The surface this nanobody covers on its target, a bacterial DUF2750 domain-containing protein, combines a hydrophobic stretch of strand, an acidic patch of strand and loop, and parts of helices bearing glutamates. All structures and binding effects described here are inferred by computation, not observed in experiments.

Target sequence: MHPKQIENLLKLSNEERVEYFVRYCADFEEVWGLAVDDNDWIIFEDLEGDKIFPLWPHKDLADFCAFEEHKEMGAKPRSISVYTFIKEFMDDPGLEDVYFGIFYNKDREALVLKGETLKQELEEELEEFK

Starting nanobody: QVQLVESGGGLVQAGDSLRLSCAASGRLFEAYDMGWFRQALGKEREFVAVIRAIGDSTYYTDSVKGRFTISRDNAKNTVYLQMNSLKPEDTAVYYCARTSGYSGYIVTSEERYAYWGQGTQVTVSS

Computed backbone of the complex, before any changes:
């Protein structure tokens, strides 16, 4: 992804970044999280103790915007098929209390969605590609 | 464009209750922290209450704790302020406000709220 494109995307509002995320992930059929050792997804706690799974629409955005403490842990961008994400992650009992932080910028800002809301947004967008 | 519309204000006597409502337009209502602020005549606008988008955590300014309850109905895109045991000091214009979304903490500063309603008057007579 071109550096100027990254710069322009990071000027978007939190809501606009969710709209971009949903369209891009549905079009390219993958979502990006961060993982340590390919098996340990980064899920962090916010200051109120809620568990947040950060996601980005592209590898380069995840890499650029990942929190420094997660980079220091050795976390790297890892993709999930959008279909696997909806089918397996959204229904995983181990993730029922997990929220999803959509497209964090460099200021640690994002909209945070419940799993059911994110699933519905992705499913509706995917329907447009049938 | 997000629009916030407050209702439920009025003239009541000390000790009475009122319930304010704020109807919000726009998508993904449940993803935004929602707050209530108030402004008494001749005073600066002050924080009253906030409800977070996730975790349903609430926070109140000290003068209303135990008397006011903020709640939300995401299916109706509406936030409420239940005001019990009203005092003359609660007389103000009450504003509904919405953040730009993310909250890893309780947001009480008015500059963190991107959208505002027009306000509804609450007057509490002694």
């Amino acid at each position: 992804m071109h550096p100027k494109q990254i710069e322009n995307l990071l000027k978007l509002s939190n809501e606009e970044r969710v709209e971009y995320f949903v369209r891009y992930c549905a079009d390219f059929e993958e979502v990006w999280g961060l993982a340590v050792d390919d098996n340990d997804w980064i899920i962090f706690e916010d200051l109120e103790g809620d568990k947040i799974f950060p996601l980005w629409p592209h590898k380069d955005l995840a890499d650029f915007c990942a929190f420094e403490e997660h980079k220091e842990m050795g976390a790297k961008p890892r993709s999930i098929s959008v279909y696997t994400f909806i089918k397996e992650f959204m229904d995983d009992p181990g993730l029922e209390d997990v929220y999803f932080g959509i497209f964090y910028n460099k200021d640690r800002e994002a909209l945070v969605l419940k799993g059911e809301t994110l699933k519905q947004e992705l499913e509706e967008e995917l329907e447009e590609f049938k | 464009q997000v629009q916030l519309v407050e209702s439920g204000g009025g003239l009541v006597q000390a000790g009475d209750s009122l319930r304010l409502s704020c109807a919000a337009s726009g998508r993904l209502f449940e993803a935004y922290d929602m707050g209530w602020f108030r402004q008494a005549l001749g005073k600066e606008r002050e924080f009253v209450a906030v409800i977070r988008a996730i975790g349903d955590s609430t926070y109140y300014t000290d003068s209303v704790k135990g008397r006011f309850t903020i709640s939300r109905d995401n299916a109706k895109n509406t936030v409420y302020l239940q005001m019990n045991s009203l005092k003359p000091e609660d007389t103000a214009v009450y504003y509904c406000a919405r953040t730009s979304g993310y909250s890893g903490y309780i947001v009480t500063s008015e500059e963190r709220y991107a959208y505002w309603g027009q306000g509804t008057q609450v007057t509490v007579s002694s």

Residues are numbered sequentially along each chain, not by an antibody scheme. At the start, the binder's CDR1 lies against target E15, L111, T117 and E121. CDR2 meets the target's acidic D46, E48 and D50, along with Y99 and V112, while CDR3 reaches target N14, L47, E48, A110 and V112. Each variant carries one or two binder mutations and is compared with its parent, the best design so far.

Y102T, in CDR3, ranks better than the starting design. The tyrosine rests against target V112 and makes a backbone-to-backbone hydrogen bond with target A110. Threonine keeps both, and adds packing on target L111 and a hydrogen bond to the V112 backbone. Its short side chain carries a hydroxyl and a methyl close to the main chain, which plausibly suits a strand offering both backbone partners and hydrophobic neighbours. Binder L28 also gains contact with target V18. This variant becomes the parent.

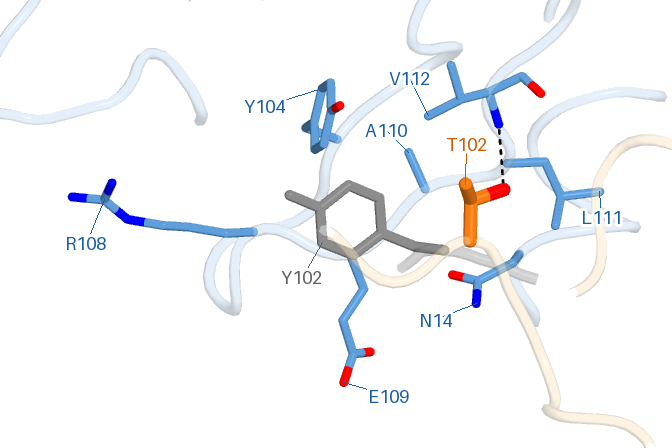
Y102T near target A110, L111 and V112, with the old side chain in gray, the new one in orange and target residues in blue. The close-ups each come from a single predicted structure, whose polar contacts are dashed; the text goes by what most predictions agree on, which may be fewer bonds.

R27K with S103R ranks far worse. In the parent, binder R27 forms a salt bridge with target E121, and binder S103 only grazes target D46. An arginine near an aspartate looks attractive, but the variant cannot be placed reliably on the target, so its contacts cannot show which mutation does the damage.

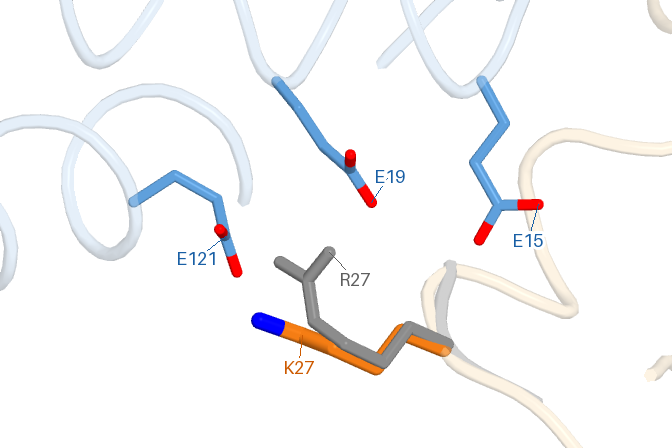
R27K with target E15, E19 and E121.

With E30V and Y105V, predicted affinity decreases sharply. Binder E30 packs against target T117 and hydrogen-bonds to it, whereas valine has no polar side-chain group and scarcely reaches it. At binder position 105, valine still lies against target L47, as tyrosine does. The lost T117 interaction is the more visible cause, although the two mutations are not separated.

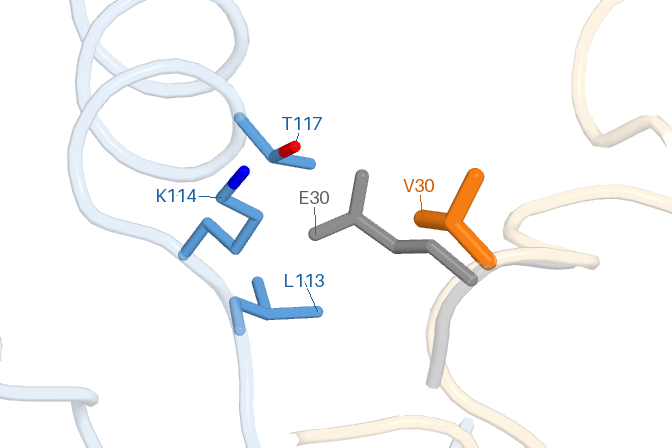
E30V beside target L113, K114 and T117.

R52K, in CDR2, is predicted to weaken binding greatly. Binder R52 forms salt bridges with target D46 and D50 and rests against E48. With lysine, no dependable binding arrangement emerges. The charge is unchanged, so shape probably matters: arginine's broad guanidinium group can span neighbouring carboxylates more readily than lysine's single amine.

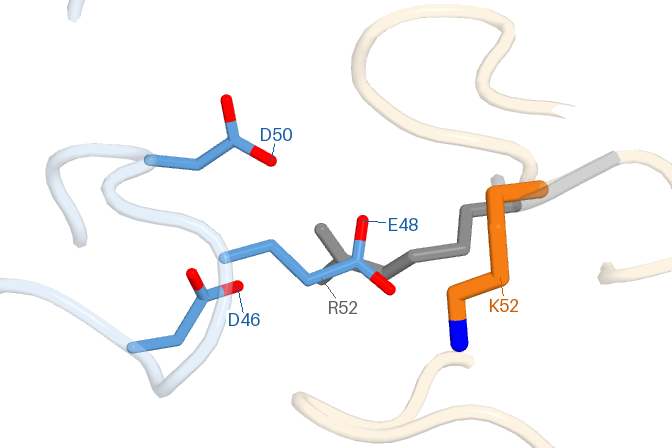
R52K with target D46, E48 and D50.

Pairing R52H with G101T gives a variant that ranks worse. Histidine, shorter and mostly uncharged, keeps the contact with target E48 but loses the salt bridges. Binder G101 only skims the surface, while threonine there hydrogen-bonds to target N14 and the backbone of target A110. Elsewhere, hydrogen bonds from binder Y32 to target E15 and from the binder G55 backbone to target Y99 disappear. The new bonds apparently do not repay these losses.

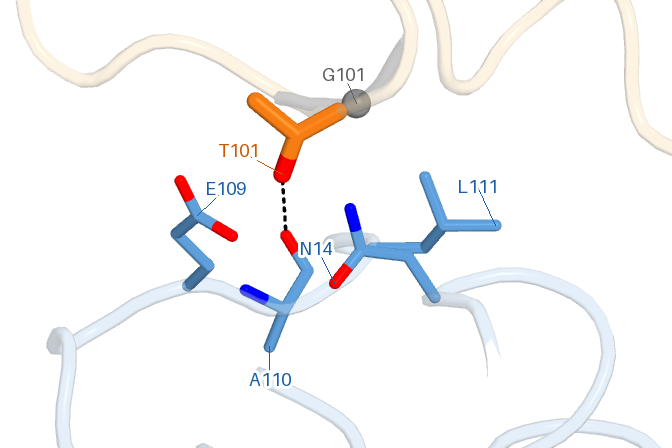
G101T among target N14, E109, A110 and L111.

With Y32F and Y105D, predicted affinity increases. Removing the hydroxyl from binder Y32 gives up a hydrogen bond to target E15, but the phenylalanine ring packs against E15 while staying on target L111. Binder R98 now forms a salt bridge with E15, so the glutamate may have traded a neutral partner for a more favorable charged one. Aspartate at binder position 105 retains the contact with target L47. Neither mutation can take sole credit, and both pass into the new parent.

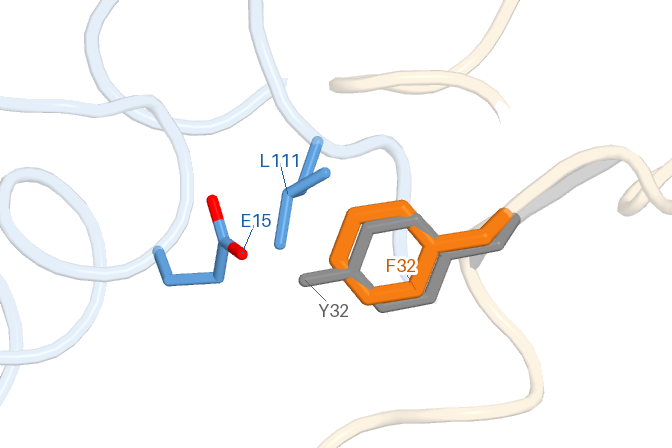
Y32F next to target E15 and L111.

T102S ranks far worse than this parent. Serine keeps the packing on target V112 and the hydrogen bond to its backbone, but loses the contact with target L111 and the backbone pairing with target A110. The two side chains differ by just a methyl group, which suggests that threonine's methyl helps seat the loop against the strand in a way the hydroxyl alone cannot.

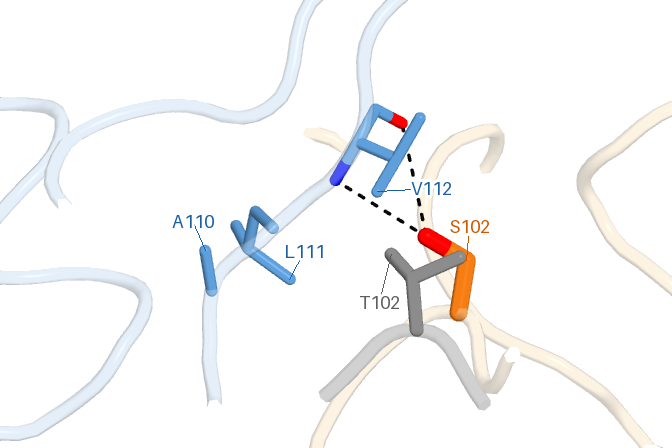
T102S alongside target A110, L111 and V112.

Together, E30S and T102Y are predicted to weaken binding substantially. Serine at binder position 30 seems too short to keep glutamate's hydrogen bond, and it hardly meets target T117. The restored tyrosine at binder position 102 touches target V112 and finds a hydrogen bond to target D46, but gives up threonine's L111 packing and its bonds to the A110 and V112 backbone. Either mutation could account for much of the drop.

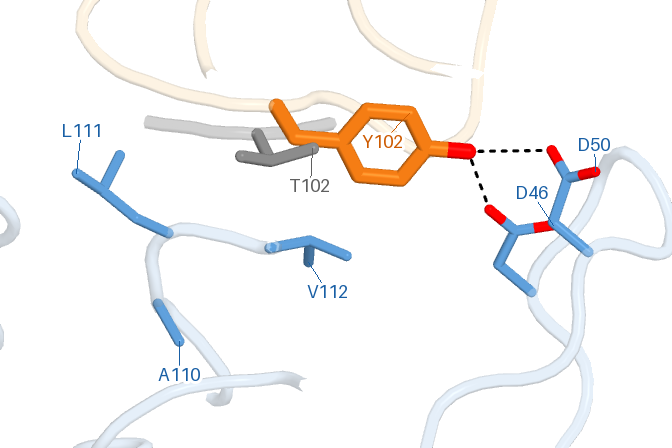
T102Y with target D46, D50, A110, L111 and V112.

For S100M, predicted affinity decreases steeply. Binder S100 is linked to target N14 by a backbone hydrogen bond, while methionine leaves only a glancing contact. A side chain can influence where the backbone lies, and the larger residue may shift this part of CDR3 out of bonding position.

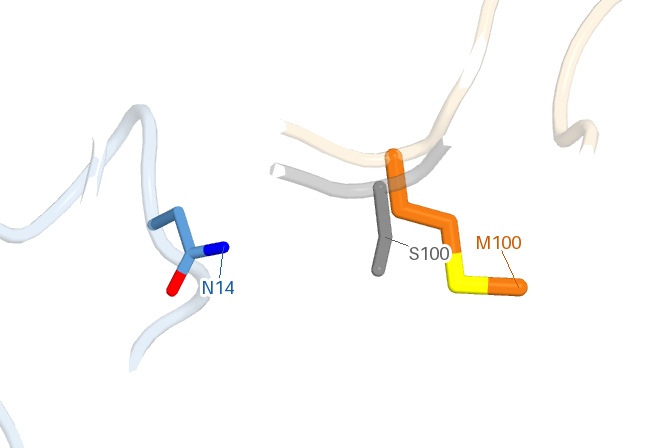
S100M near target N14.

R52K, tried again now that the parent carries F32 and D105, ranks worse. This time the lysine can be placed: it lies against target E48 but makes neither of arginine's salt bridges to target D46 and D50. That supports the inference that a positive charge alone does not satisfy this patch.

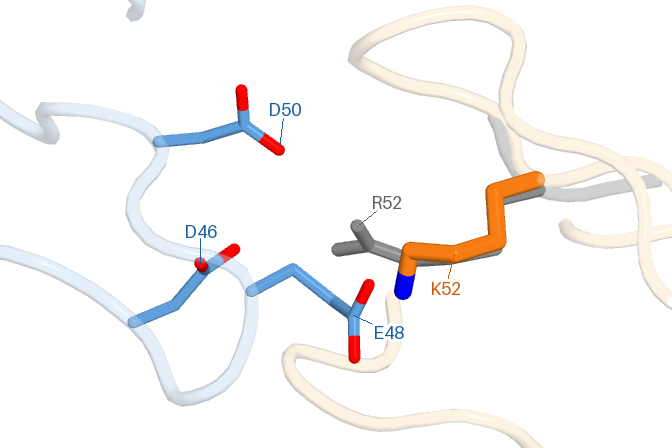
R52K beside target D46, E48 and D50.

The combination of L28T and R52K ranks far worse. In the parent, binder L28 sits against target V18 and L111, a hydrophobic pair that a smaller, more polar threonine would be expected to cover poorly. The drop exceeds that for R52K alone on the same parent, pointing to an added cost from L28T, though the modelled complex is too uncertain to show why.

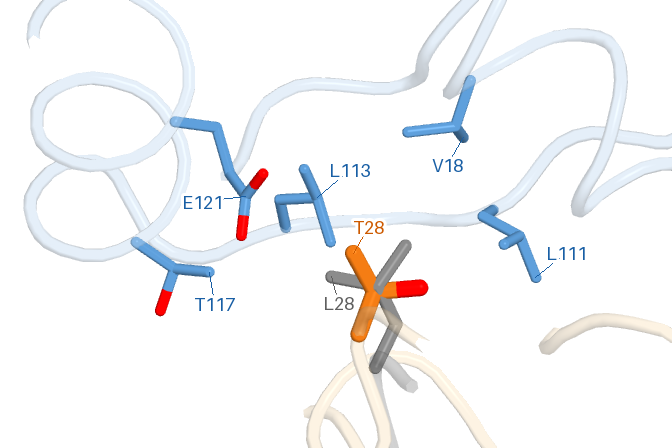
L28T with target V18, L111, L113, T117 and E121.

I54F with S57N is predicted to weaken binding by a wide margin. Binder I54 nestles among target D50, Y99 and V112, while binder S57 only brushes target E48. A rigid aromatic ring may not fit the space that isoleucine fills. This remains a guess, since the variant has no trustworthy placement and S57N may also contribute.

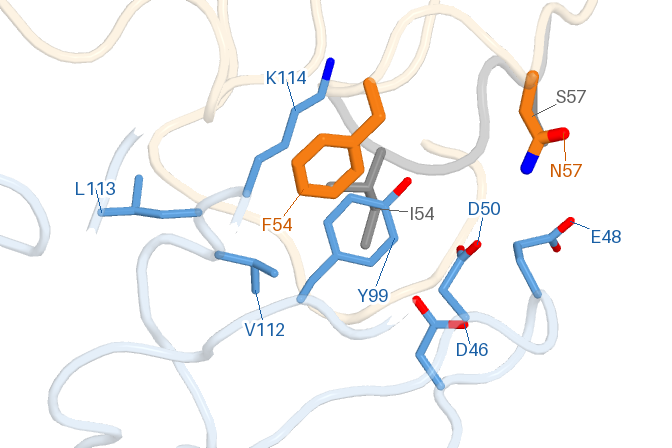
I54F and S57N laid onto the parent's pose, with target E48, D50, Y99 and V112 among the residues drawn.

When S100Q and T102I are made together, predicted affinity decreases greatly. In the parent, these positions hydrogen-bond to target N14, A110 and V112. Isoleucine keeps threonine's branching but lacks its hydroxyl, and glutamine, like methionine, adds bulk at binder position 100. Either could unsettle CDR3, but the prediction offers no reliable contacts to check.

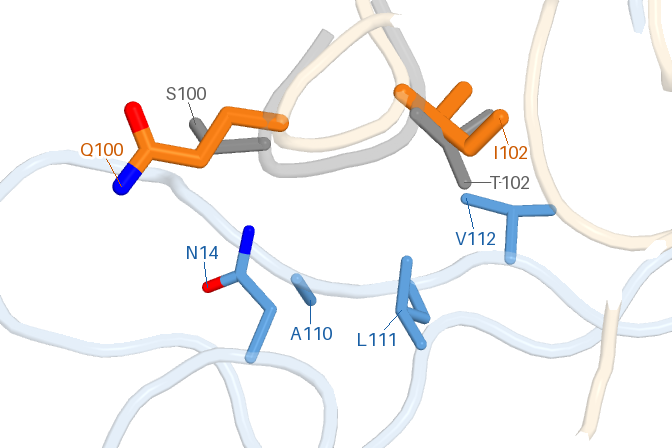
T102I and S100Q near target N14, A110, L111 and V112.

L28F with G55V is predicted to strengthen binding. Phenylalanine keeps leucine's contacts with target V18 and L111 and extends to target E121. Binder G55 makes only faint contact with target D50 and Y99 in the parent, whereas valine packs against Y99. Next door, binder I54 leaves target D50 and gains target L113 and K114, while binder E30 loses its packing on target T117 but keeps the hydrogen bond. Fuller nonpolar coverage is a likely explanation, though each mutation's share is unknown. Both are carried forward.

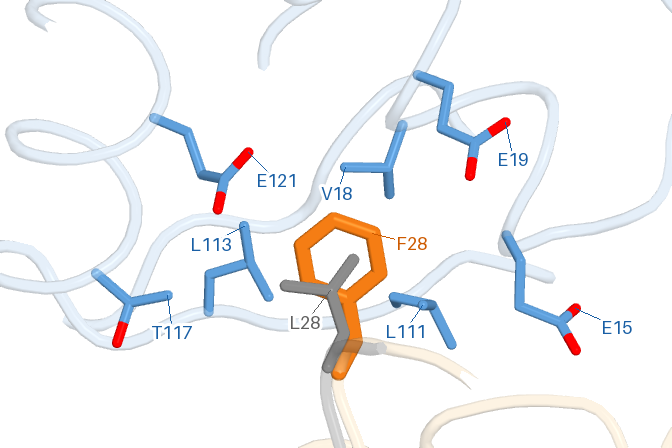
L28F among target residues including V18, L111 and E121.

A31I plus I54P ranks far worse. Binder A31 fits against target L111, and binder I54 now contacts target Y99, V112, L113 and K114. Isoleucine could crowd the alanine's site, while proline would offer less reach and constrain the CDR2 backbone. With no convincing bound structure for the variant, these possibilities cannot be told apart.

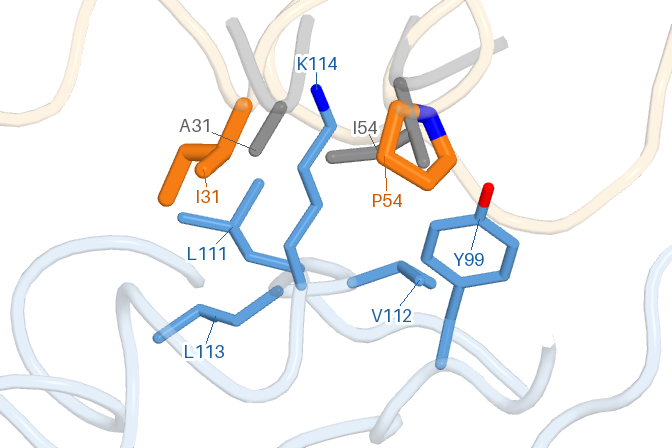
I54P and A31I with target Y99, L111, V112, L113 and K114.

With F32H and V55I, predicted affinity decreases. Histidine preserves the ring's packing on target E15 and L111 and adds a hydrogen bond to E15. Isoleucine stays on target Y99 and also reaches target D50. The contacts do not explain the decline, a reminder that additional interactions need not improve a design.

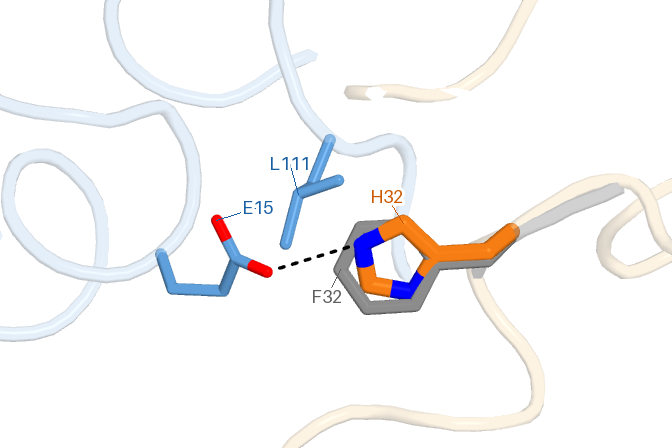
F32H beside target E15 and L111.

The best design overall carries L28F, Y32F, G55V, Y102T and Y105D. It ranks far better than the starting nanobody, and its interface is predicted with confidence.

Final nanobody: QVQLVESGGGLVQAGDSLRLSCAASGRFFEAFDMGWFRQALGKEREFVAVIRAIVDSTYYTDSVKGRFTISRDNAKNTVYLQMNSLKPEDTAVYYCARTSGTSGDIVTSEERYAYWGQGTQVTVSS

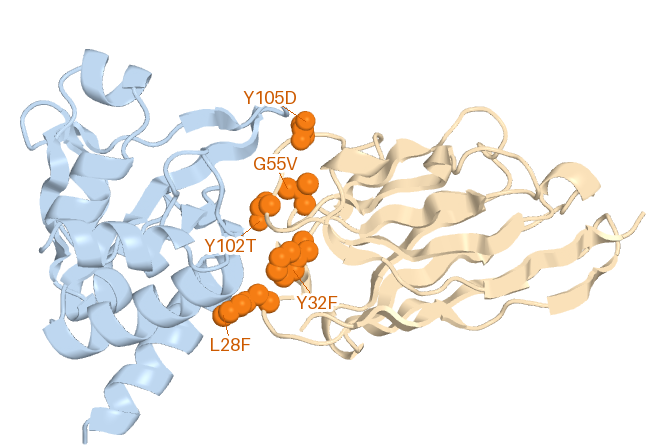
The whole final complex, with the target in pale blue, the binder in pale orange and the side chains that differ from the start as orange spheres.

Against this target, the predictions favor a binder that covers the hydrophobic strand while keeping its polar anchors. Two preferences rest on single mutations and are the clearest. Binder position 102 favors threonine over tyrosine or serine, combining packing on target L111 and V112 with hydrogen bonds to the target backbone. Binder position 52 favors arginine, which bridges target D46 and D50.

The evidence from paired mutations is less direct. It favors phenylalanine at binder positions 28 and 32 around target L111, a small alanine at 31, and isoleucine at 54 with valine at 55 against target Y99. Around these, the best design has binder R27 paired with target E121, binder R98 with target E15, and binder E30 hydrogen-bonded to target T117. Binder position 105 accepts aspartate beside target L47.

The predictions argue against methionine in place of binder S100 near target N14 and, more tentatively, against shortening binder E30 or putting phenylalanine or proline at 54. They also warn against treating similar residues as interchangeable, since even R52K and T102S are predicted to weaken binding.